A strand leucine marks this site on GABA(A) receptor-associated protein from Neognathae: its backbone hydrogen bonds to CDR-H3 of the starting antibody Fv. All structures here are modelled, and every effect on binding is a computed judgment of the predicted interface, not a measurement.

Target: MKFLYKEEHPFEKRRCEGEKIRKKYPDRVPVIVEKAPKARIGDLDKKKYLVPSDLTVGQFYFLIRKRIHLRAEDALFFFVNNVIPPTSATMGQLYQEHHEEDFFLYIAYSDESVYGA

Starting design: VH: QVQLQQSGPRLVRPSQTLSLTCAISGDSISYSLHGWSWIRQSPSRGLEWLGRTYLFSSWRNDYAVSVKSRITVNPDTSRNQFTLQLNSVTPEDTALYYCARSEDILDFGPSRPLDYWGQGTLVTVSS VL: QSALTQPASVSGSPGQSITISCTGTSSDVEDYDDVNWYQQHPDKAPKVLLYEGNKRPSGVSSRFSGSKSGNTASLTISGLQAEDQADYHCSSEYDDTTVVFGGGTKLTVL

The two are predicted to dock like this:
Amino acid sequence: MKFLYKEEHPFEKRRCEGEKIRKKYPDRVPVIVEKAPKARIGDLDKKKYLVPSDLTVGQFYFLIRKRIHLRAEDALFFFVNNVIPPTSATMGQLYQEHHEEDFFLYIAYSDESVYGA
Amino acid sequence: QVQLQQSGPRLVRPSQTLSLTCAISGDSISYSLHGWSWIRQSPSRGLEWLGRTYLFSSWRNDYAVSVKSRITVNPDTSRNQFTLQLNSVTPEDTALYYCARSEDILDFGPSRPLDYWGQGTLVTVSS
Amino acid sequence: QSALTQPASVSGSPGQSITISCTGTSSDVEDYDDVNWYQQHPDKAPKVLLYEGNKRPSGVSSRFSGSKSGNTASLTISGLQAEDQADYHCSSEYDDTTVVFGGGTKLTVL
């Protein structure tokens, strides 16, 4: 998946920052959240988050819906490595399984159930 | 236009519990992206953050080490307010007490500014 | 880190630039996004002046700027005005669960 954050920040800067944050805040995980390509959905005003590791994916989903001001009828999907993560997983579990070499977890969001559609 | 309005007694006797209330307008305490803090200020110690409450799946608290054994911060979602209780006060707890809102508790980095403050309540602890 | 050190007072004349320091006892200040600055006029609550080291909220003059060197964050006020006479506080989050303030700096405009 393609993220603007990676284009805007060199790998070594991202890795240094991610490693420092993980050491400083062991009960939280650093997450990048960006809109998927071609998605017709509201933008986030921020893309970088420090999320409690015991928060569920479903709870984080709810918080992101609030930040982009979605109505109850509006669709929202998360993608991690081109798949929709289970809502019952914790953000810590998702991070452990899918974080990148820069120590960040990357999540795309869309109004479509297929990434890049 | 977020406003924080404080209330509570201005005089508390030593060994009693200091209780203050912060009412919120223009925002909802159930908005899980913000933290709700108490801070005090005295000439001898300057500004001192006491603790906060915030909603991550359930209500959580962070408390300053200096008061952790005596403090409780509680949300009251039905009244859109939060409270401070500080037990077993001494004259050293005499201070100007503020409530404040932390911006987005999910923000990356630990620099979460206190963006809205209450008007302050001077609490004197004396016999 | 449990404390941030600020000078007790600084002074300057109208039109000058002045700098207020905020020094930690460890490397926690290395990242500007770890420090907030507050301005407090007499008998008023503090208000956010800078956050994440050098970012300004809407309505805060560009005369206020932040920087850092090593363990020291700095607030610089350029073009000093009488209205800048106030107390200035720095803060940081210690270990994710604890907010600490500096001792505060009284700025006198001569």
């Amino acid at each position: 998946m393609k993220f603007l954050y990676k284009e805007e920040h060199p790998f070594e800067k991202r890795r240094c920052e991610g490693e420092k944050i993980r050491k400083k805040y062991p009960d939280r995980v650093p997450v990048i959240v960006e809109k998927a390509p071609k998605a017709r959905i509201g933008d986030l005003d921020k893309k970088k988050y420090l999320v409690p590791s015991d928060l569920t994916v479903g709870q984080f989903y709810f918080l992101i819906r609030k930040r982009i001001h979605l109505r109850a009828e509006d669709a929202l999907f998360f993608f991690v490595n081109n798949v929709i993560p289970p809502t019952s997983a914790t953000m810590g579990q998702l991070y452990q399984e899918h974080h990148e070499e820069d120590f960040f977890l990357y999540i795309a969001y869309s109004d479509e159930s297929v990434y890049g559609a | 236009q977020v406003q924080l309005q404080q209330s509570g007694p201005r005089l508390v006797r030593p060994s009693q519990t200091l209780s203050l209330t912060c009412a919120i307008s223009g925002d909802s305490i159930s908005y899980s992206l913000h933290g709700w803090s108490w801070i005090r200020q005295s000439p001898s110690r300057g500004l001192e953050w006491l603790g906060r409450t915030y909603l991550f799946s359930s209500w959580r608290n962070d408390y300053a080490v200096s008061v952790k054994s005596r403090i409780t911060v509680n949300p009251d979602t039905s009244r859109n307010q939060f409270t401070l209780q500080l037990n077993s006060v001494t004259p050293e707890d005499t201070a100007l007490y503020y409530c404040a809102r932390s911006e987005d508790i999910l923000d990356f980095g630990p620099s979460r500014p206190l963006d809205y403050w209450g008007q302050g309540t001077l609490v004197t602890v004396s016999s | 880190q449990s404390a941030l050190t600020q000078p007790a007072s600084v002074s300057g004349s109208p039109g000058q630039s002045i700098t207020i320091s905020c020094t930690g006892t460890s490397s926690d200040v290395e990242d500007y996004d770890d420090v907030n600055w507050y301005q407090q006029h007499p008998d008023k609550a503090p208000k956010v002046l800078l956050y994440e080291g050098n970012k300004r909220p809407s309505g805060v003059s560009s005369r206020f700027s932040g920087s850092k060197s090593g363990n020291t964050a700095s607030l610089t006020i350029s073009g000093l005005q009488a209205e800048d006479q106030a107390d200035y506080h720095c803060s940081s989050e210690y270990d994710d669960t604890t907010v600490v303030f500096g001792g505060g700096t009284k700025l006198t405009v001569l």

H: and L: mark the antibody's heavy and light chains, and target residues have no prefix. Numbering is sequential along each chain.

## Trial 1: L:Asp95

L:Asp95Glu is predicted to be tolerated. This CDR-L3 residue only grazes the target, at Tyr25 before and Lys24 afterward, which may be why its length matters little. The starting design remains the working design.

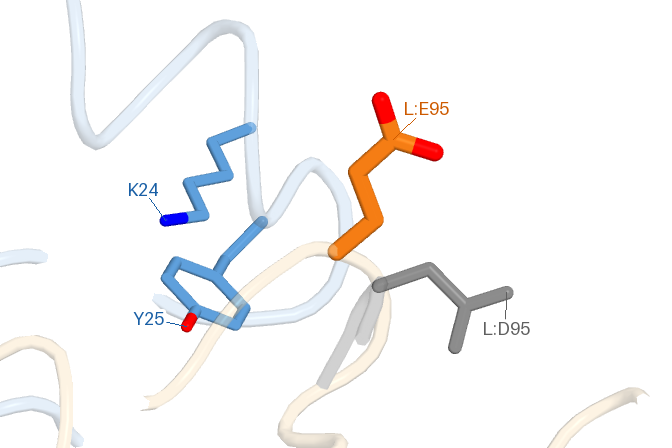
L:Asp95Glu near Lys24 and Tyr25, with the old side chain gray, the new one orange and target residues blue. Throughout, dashed lines are the polar contacts of just the one model drawn; the text counts only contacts that most of the models share.

## Trial 2: H:Asp107

H:Asp107Ser leaves predicted binding about the same. The CDR-H3 aspartate lies against Lys46 and forms a salt bridge with it. Serine hydrogen bonds to that lysine instead, apparently an adequate substitute. Aspartate stays.

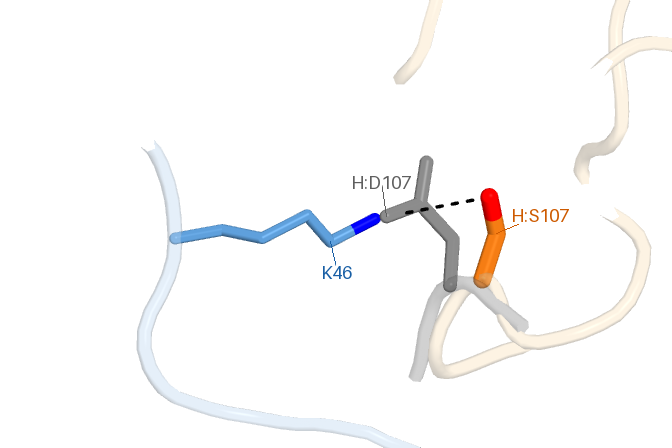
H:Asp107Ser beside Lys46.

## Trial 3: H:Arg112

H:Arg112Glu is predicted to be neutral. It removes a positive CDR-H3 charge near Arg28, but the glutamate finds no lasting partner, so the reversal yields no salt bridge. It is not kept.

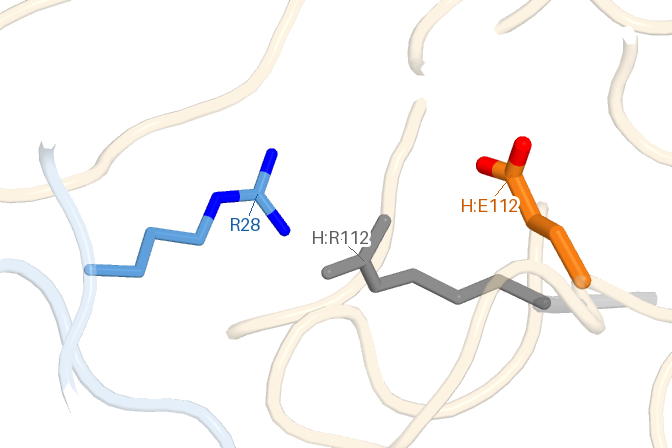
H:Arg112Glu shown with Arg28.

## Trial 4: Neighbors in CDR-H3

Together, H:Ile105Pro, H:Leu106Ile and H:Asp107Ser are predicted to be tolerated. The pose shifts, yet H:Ile106 retains the backbone hydrogen bond to Leu50 and the contact with Leu63. H:Pro105 loses a faint contact with Arg28, and H:Ser107 trades Lys46 for Tyr49. None is carried forward.

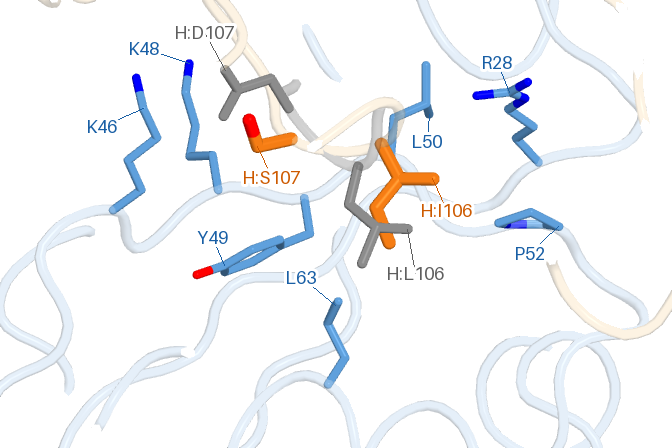
H:Leu106Ile and H:Asp107Ser among Lys46, Tyr49, Leu50 and Leu63.

## Trial 5: CDR-H1 and CDR-H3

With H:Leu33Val, H:Gly35Pro and H:Leu106Ile, the antibody is predicted to bind about as well as the working design, which stands. H:Val33 keeps Leu63 but loses Arg67, and H:Pro35, like the glycine, has no stable contact. H:Ile106 adds Tyr49, Val51 and Phe60, so wider hydrophobic contact does not guarantee a gain.

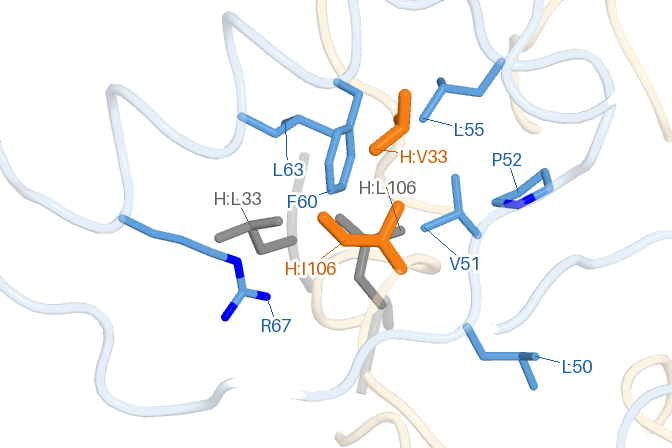
H:Leu106Ile and H:Leu33Val with Leu50, Val51, Phe60, Leu63 and Arg67.

## Trial 6: CDR-H1 and CDR-H2

The combination of H:Ser30Arg, H:Tyr31Val and H:Arg60Tyr is predicted to be damaging and is dropped. Originally H:Ser30 brushes Lys66, H:Tyr31 rests against it, and H:Arg60 forms a salt bridge with Asp54. Losing that charge pair could contribute, but the variant cannot be placed reliably, so the cause is unresolved.

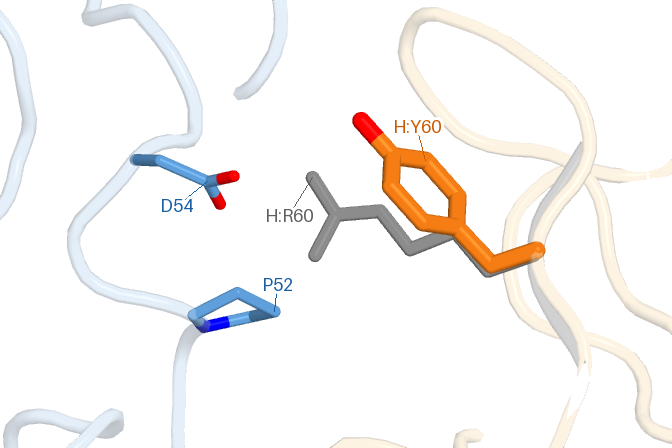
H:Arg60Tyr near Pro52 and Asp54, with the variant laid onto the earlier design's pose.

## Trial 7: H:Tyr31

H:Tyr31Leu makes little predicted difference. Tyrosine's packing against Lys66 gives way to a backbone hydrogen bond with the same residue, suggesting that the ring is dispensable. The working design is unchanged.

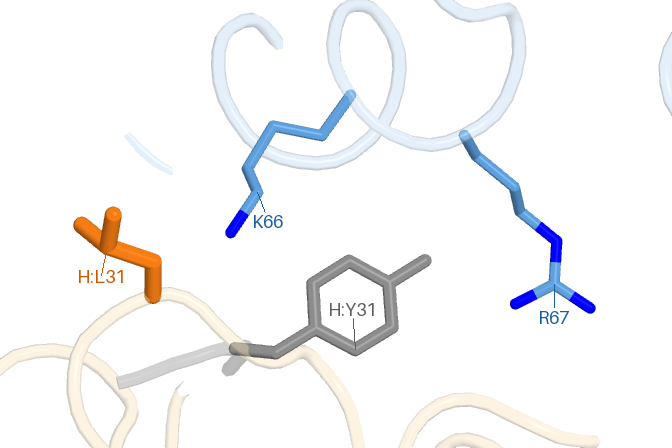
H:Tyr31Leu beside Lys66 and Arg67.

## Trial 8: CDR-H3 and CDR-L3

A variant carrying H:Gly109Met, L:Asp96Thr and L:Thr97Lys is predicted to bind far better and becomes the working design. H:Met109 lightly touches Ile21, Tyr25 and Leu50, where glycine only grazes Leu50. L:Thr96 gives up the Arg28 salt bridge but lies against Tyr25 and Arg28, while L:Lys97 brings a positive charge just within reach of Asp27.

Nearby, H:Leu106 picks up Tyr49, and backbone hydrogen bonds form from H:Phe108 to Lys48 and from H:Pro110 to Lys24. CDR-H3 may be better seated, but no single mutation can take the credit.

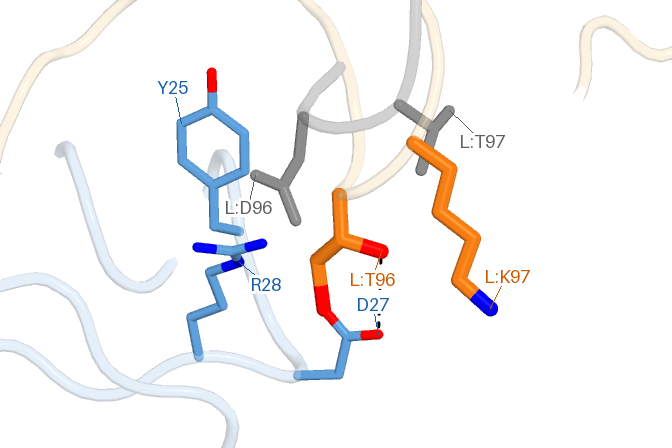
L:Asp96Thr and L:Thr97Lys with Tyr25, Asp27 and Arg28.

## Trial 9: H:Phe56

H:Phe56Leu is predicted to be advantageous and is kept. This CDR-H2 side chain holds on to Pro52 and now meets Leu55 too, although H:Leu106 loses Tyr49 and Phe60. A branched aliphatic group may fit this hydrophobic patch better than a flat ring.

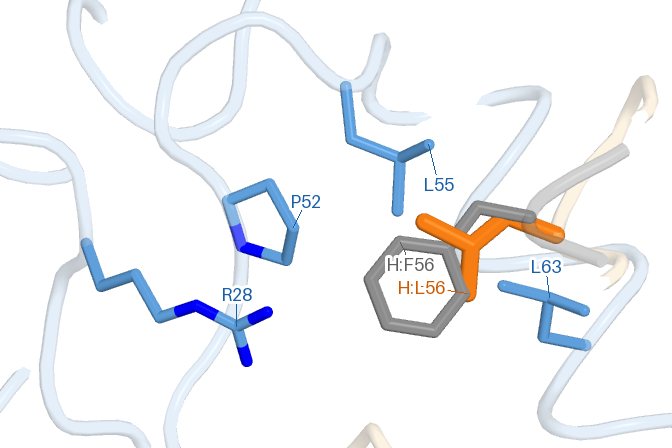
H:Phe56Leu among Arg28, Pro52, Leu55 and Leu63.

## Trial 10: H:Leu56

With H:Leu56Asp, the design is predicted to bind far worse. Aspartate still touches Pro52 but loses Leu55 and sits near Asp54, while neighboring H:Ser57 lets go of Gln59. Charge repulsion and lost hydrophobic contact are both plausible causes. Leucine stays.

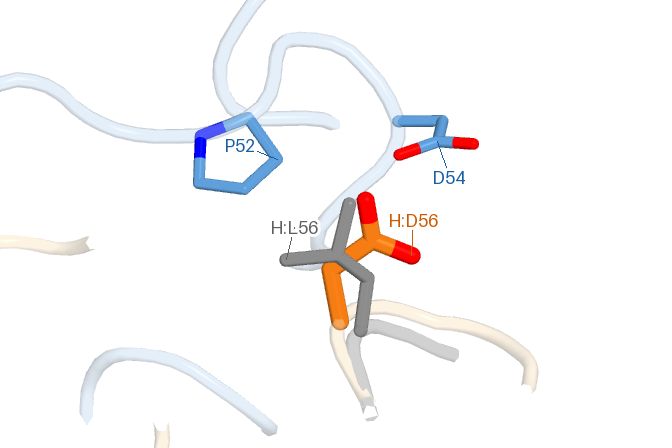
H:Leu56Asp near Pro52 and Asp54, with the old binder laid onto the new pose.

## Trial 11: H:Leu33

H:Leu33Val is predicted to be advantageous and joins the working design. Both side chains rest against Arg67, so the local contacts do not explain the gain. Elsewhere, H:Asp104 gains a salt bridge with Lys46 and H:Leu106 reaches Arg67, while H:Tyr31 loses a backbone hydrogen bond to Lys66. The same mutation is part of the neutral set in trial 5, so context may matter.

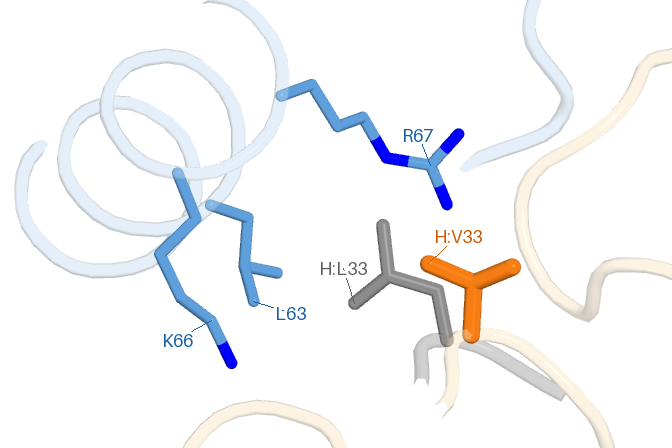
H:Leu33Val with Leu63, Lys66 and Arg67.

## Trial 12: CDR-H2 and CDR-H3

Combining H:Arg60Lys, H:Asp107Ser and H:Phe108Trp is predicted to be severely damaging. The pose shifts, and the first two positions lose their salt bridges to Asp54 and Lys46, respectively. H:Trp108 still occupies phenylalanine's pocket among Ile21, Pro30 and Phe104, but H:Pro110 loses its backbone hydrogen bonds to Lys24 and Tyr25. This trial cannot separate the effects, and all three mutations are discarded.

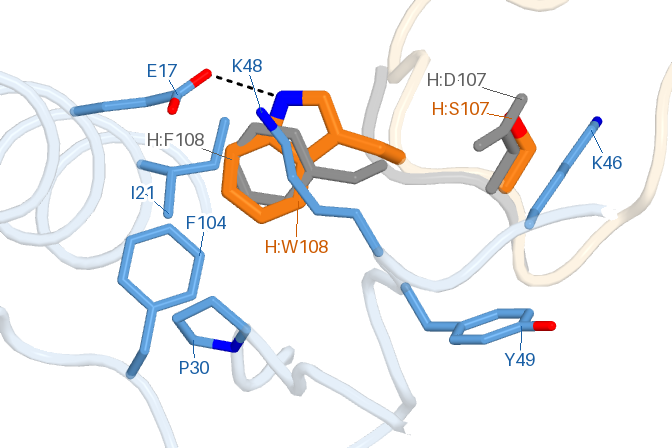
H:Phe108Trp and H:Asp107Ser among Ile21, Pro30, Lys46 and Phe104.

## Trial 13: H:Phe108

Carrying H:Phe108Trp alone, the antibody is predicted to bind far worse. Tryptophan keeps most pocket contacts and the Lys48 backbone bond, exchanging Tyr49 for Leu50. However, the links from H:Ser57 to Gln59, H:Asp104 to Lys46 and H:Pro110 to Lys24 disappear. The larger ring may fit only by disturbing the surrounding interface. Phenylalanine is retained.

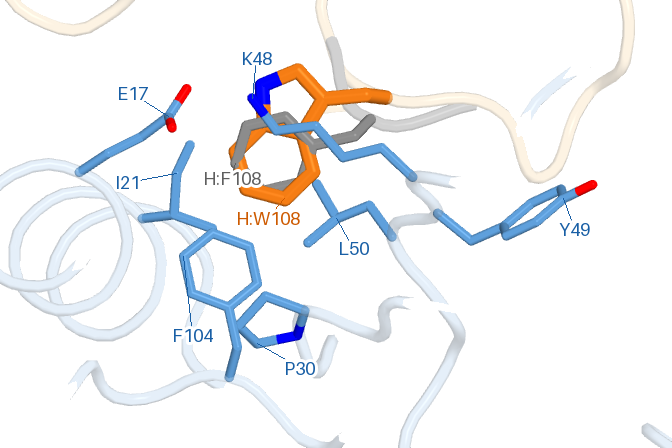
H:Phe108Trp with Glu17, Ile21, Pro30, Lys48, Tyr49, Leu50 and Phe104.

## Trial 14: H:Arg60

H:Arg60Lys by itself is predicted to be damaging. Despite keeping the charge, lysine loses the Asp54 salt bridge, and H:Leu56 slips off Pro52. Arginine's longer reach and broad guanidinium group may make the pairing more dependable. The mutation is dropped.

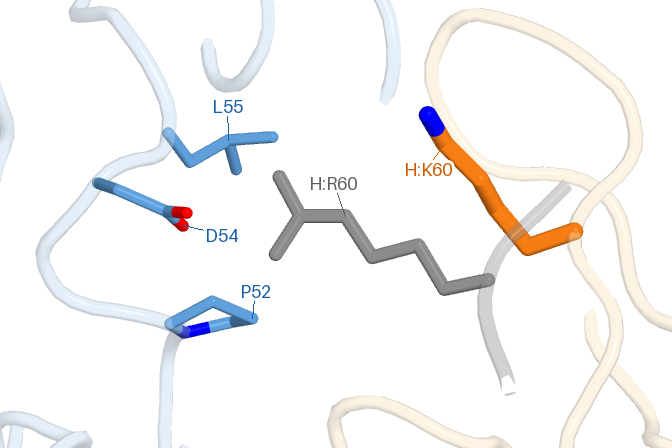
H:Arg60Lys beside Pro52, Asp54 and Leu55.

## Trial 15: H:Arg60, H:Leu106 and H:Phe108

H:Arg60Lys, H:Leu106Ile and H:Phe108Trp give a variant predicted to bind far worse, and none is kept. In a shifted pose, H:Lys60 does pair with Asp54, and H:Ile106 adds Tyr49, Val51 and Phe60. H:Trp108 lacks the Lys48 backbone bond, and H:Ser57 loses Gln59. Given trial 13, tryptophan is a likely contributor.

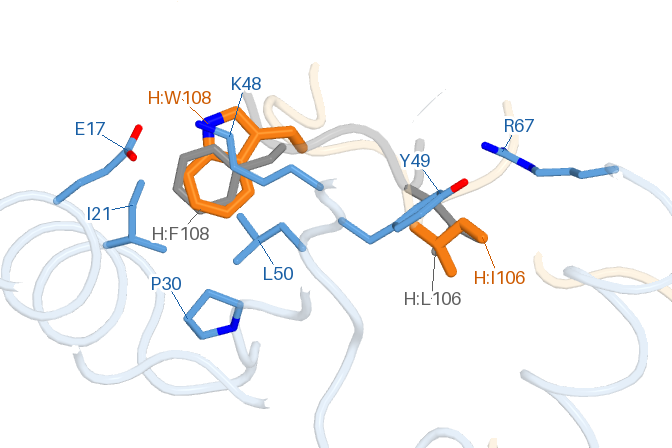
H:Phe108Trp and H:Leu106Ile among Ile21, Pro30, Lys48, Tyr49, Leu50 and Arg67.

## The final design

The best design comes from trial 11 and carries H:Leu33Val, H:Phe56Leu, H:Gly109Met, L:Asp96Thr and L:Thr97Lys. It is predicted to bind far better than the start, with a confidently modelled interface.

Final design: VH: QVQLQQSGPRLVRPSQTLSLTCAISGDSISYSVHGWSWIRQSPSRGLEWLGRTYLLSSWRNDYAVSVKSRITVNPDTSRNQFTLQLNSVTPEDTALYYCARSEDILDFMPSRPLDYWGQGTLVTVSS VL: QSALTQPASVSGSPGQSITISCTGTSSDVEDYDDVNWYQQHPDKAPKVLLYEGNKRPSGVSSRFSGSKSGNTASLTISGLQAEDQADYHCSSEYDTKTVVFGGGTKLTVL

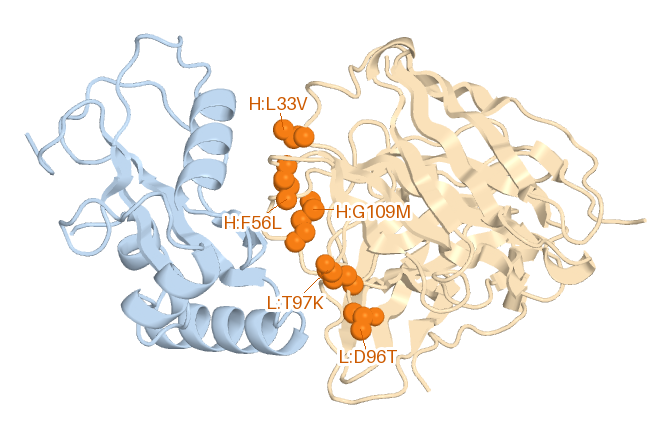
The final complex, with the target pale blue, the binder pale orange and side chains that differ from the start as orange spheres.

## What this target wants

The predictions favor a CDR-H3 that pairs its backbone with Lys48 and Leu50. It places H:Phe108 in the pocket lined by Ile21, Pro30 and Phe104, and an aliphatic side chain, H:Leu106, against Leu63. Modest hydrophobic residues suit the flanks, with H:Leu56 on Pro52, Leu55 and Leu63, and H:Val33 on Arg67.

Around this core, the favored model matches charges: H:Arg60 with Asp54, H:Asp104 with Lys46 and Arg67, L:Asp33 with Lys20, L:Asp34 with Lys24, and L:Lys97 with Asp27. H:Met109, L:Thr96 and L:Lys97 are supported only as a set, while H:Tyr31, H:Asp107, H:Arg112 and L:Asp95 each tolerate the single substitution tried.

The predictions argue against tryptophan in place of H:Phe108, aspartate in place of H:Leu56 beside Asp54, and even the conservative exchange of H:Arg60 for lysine.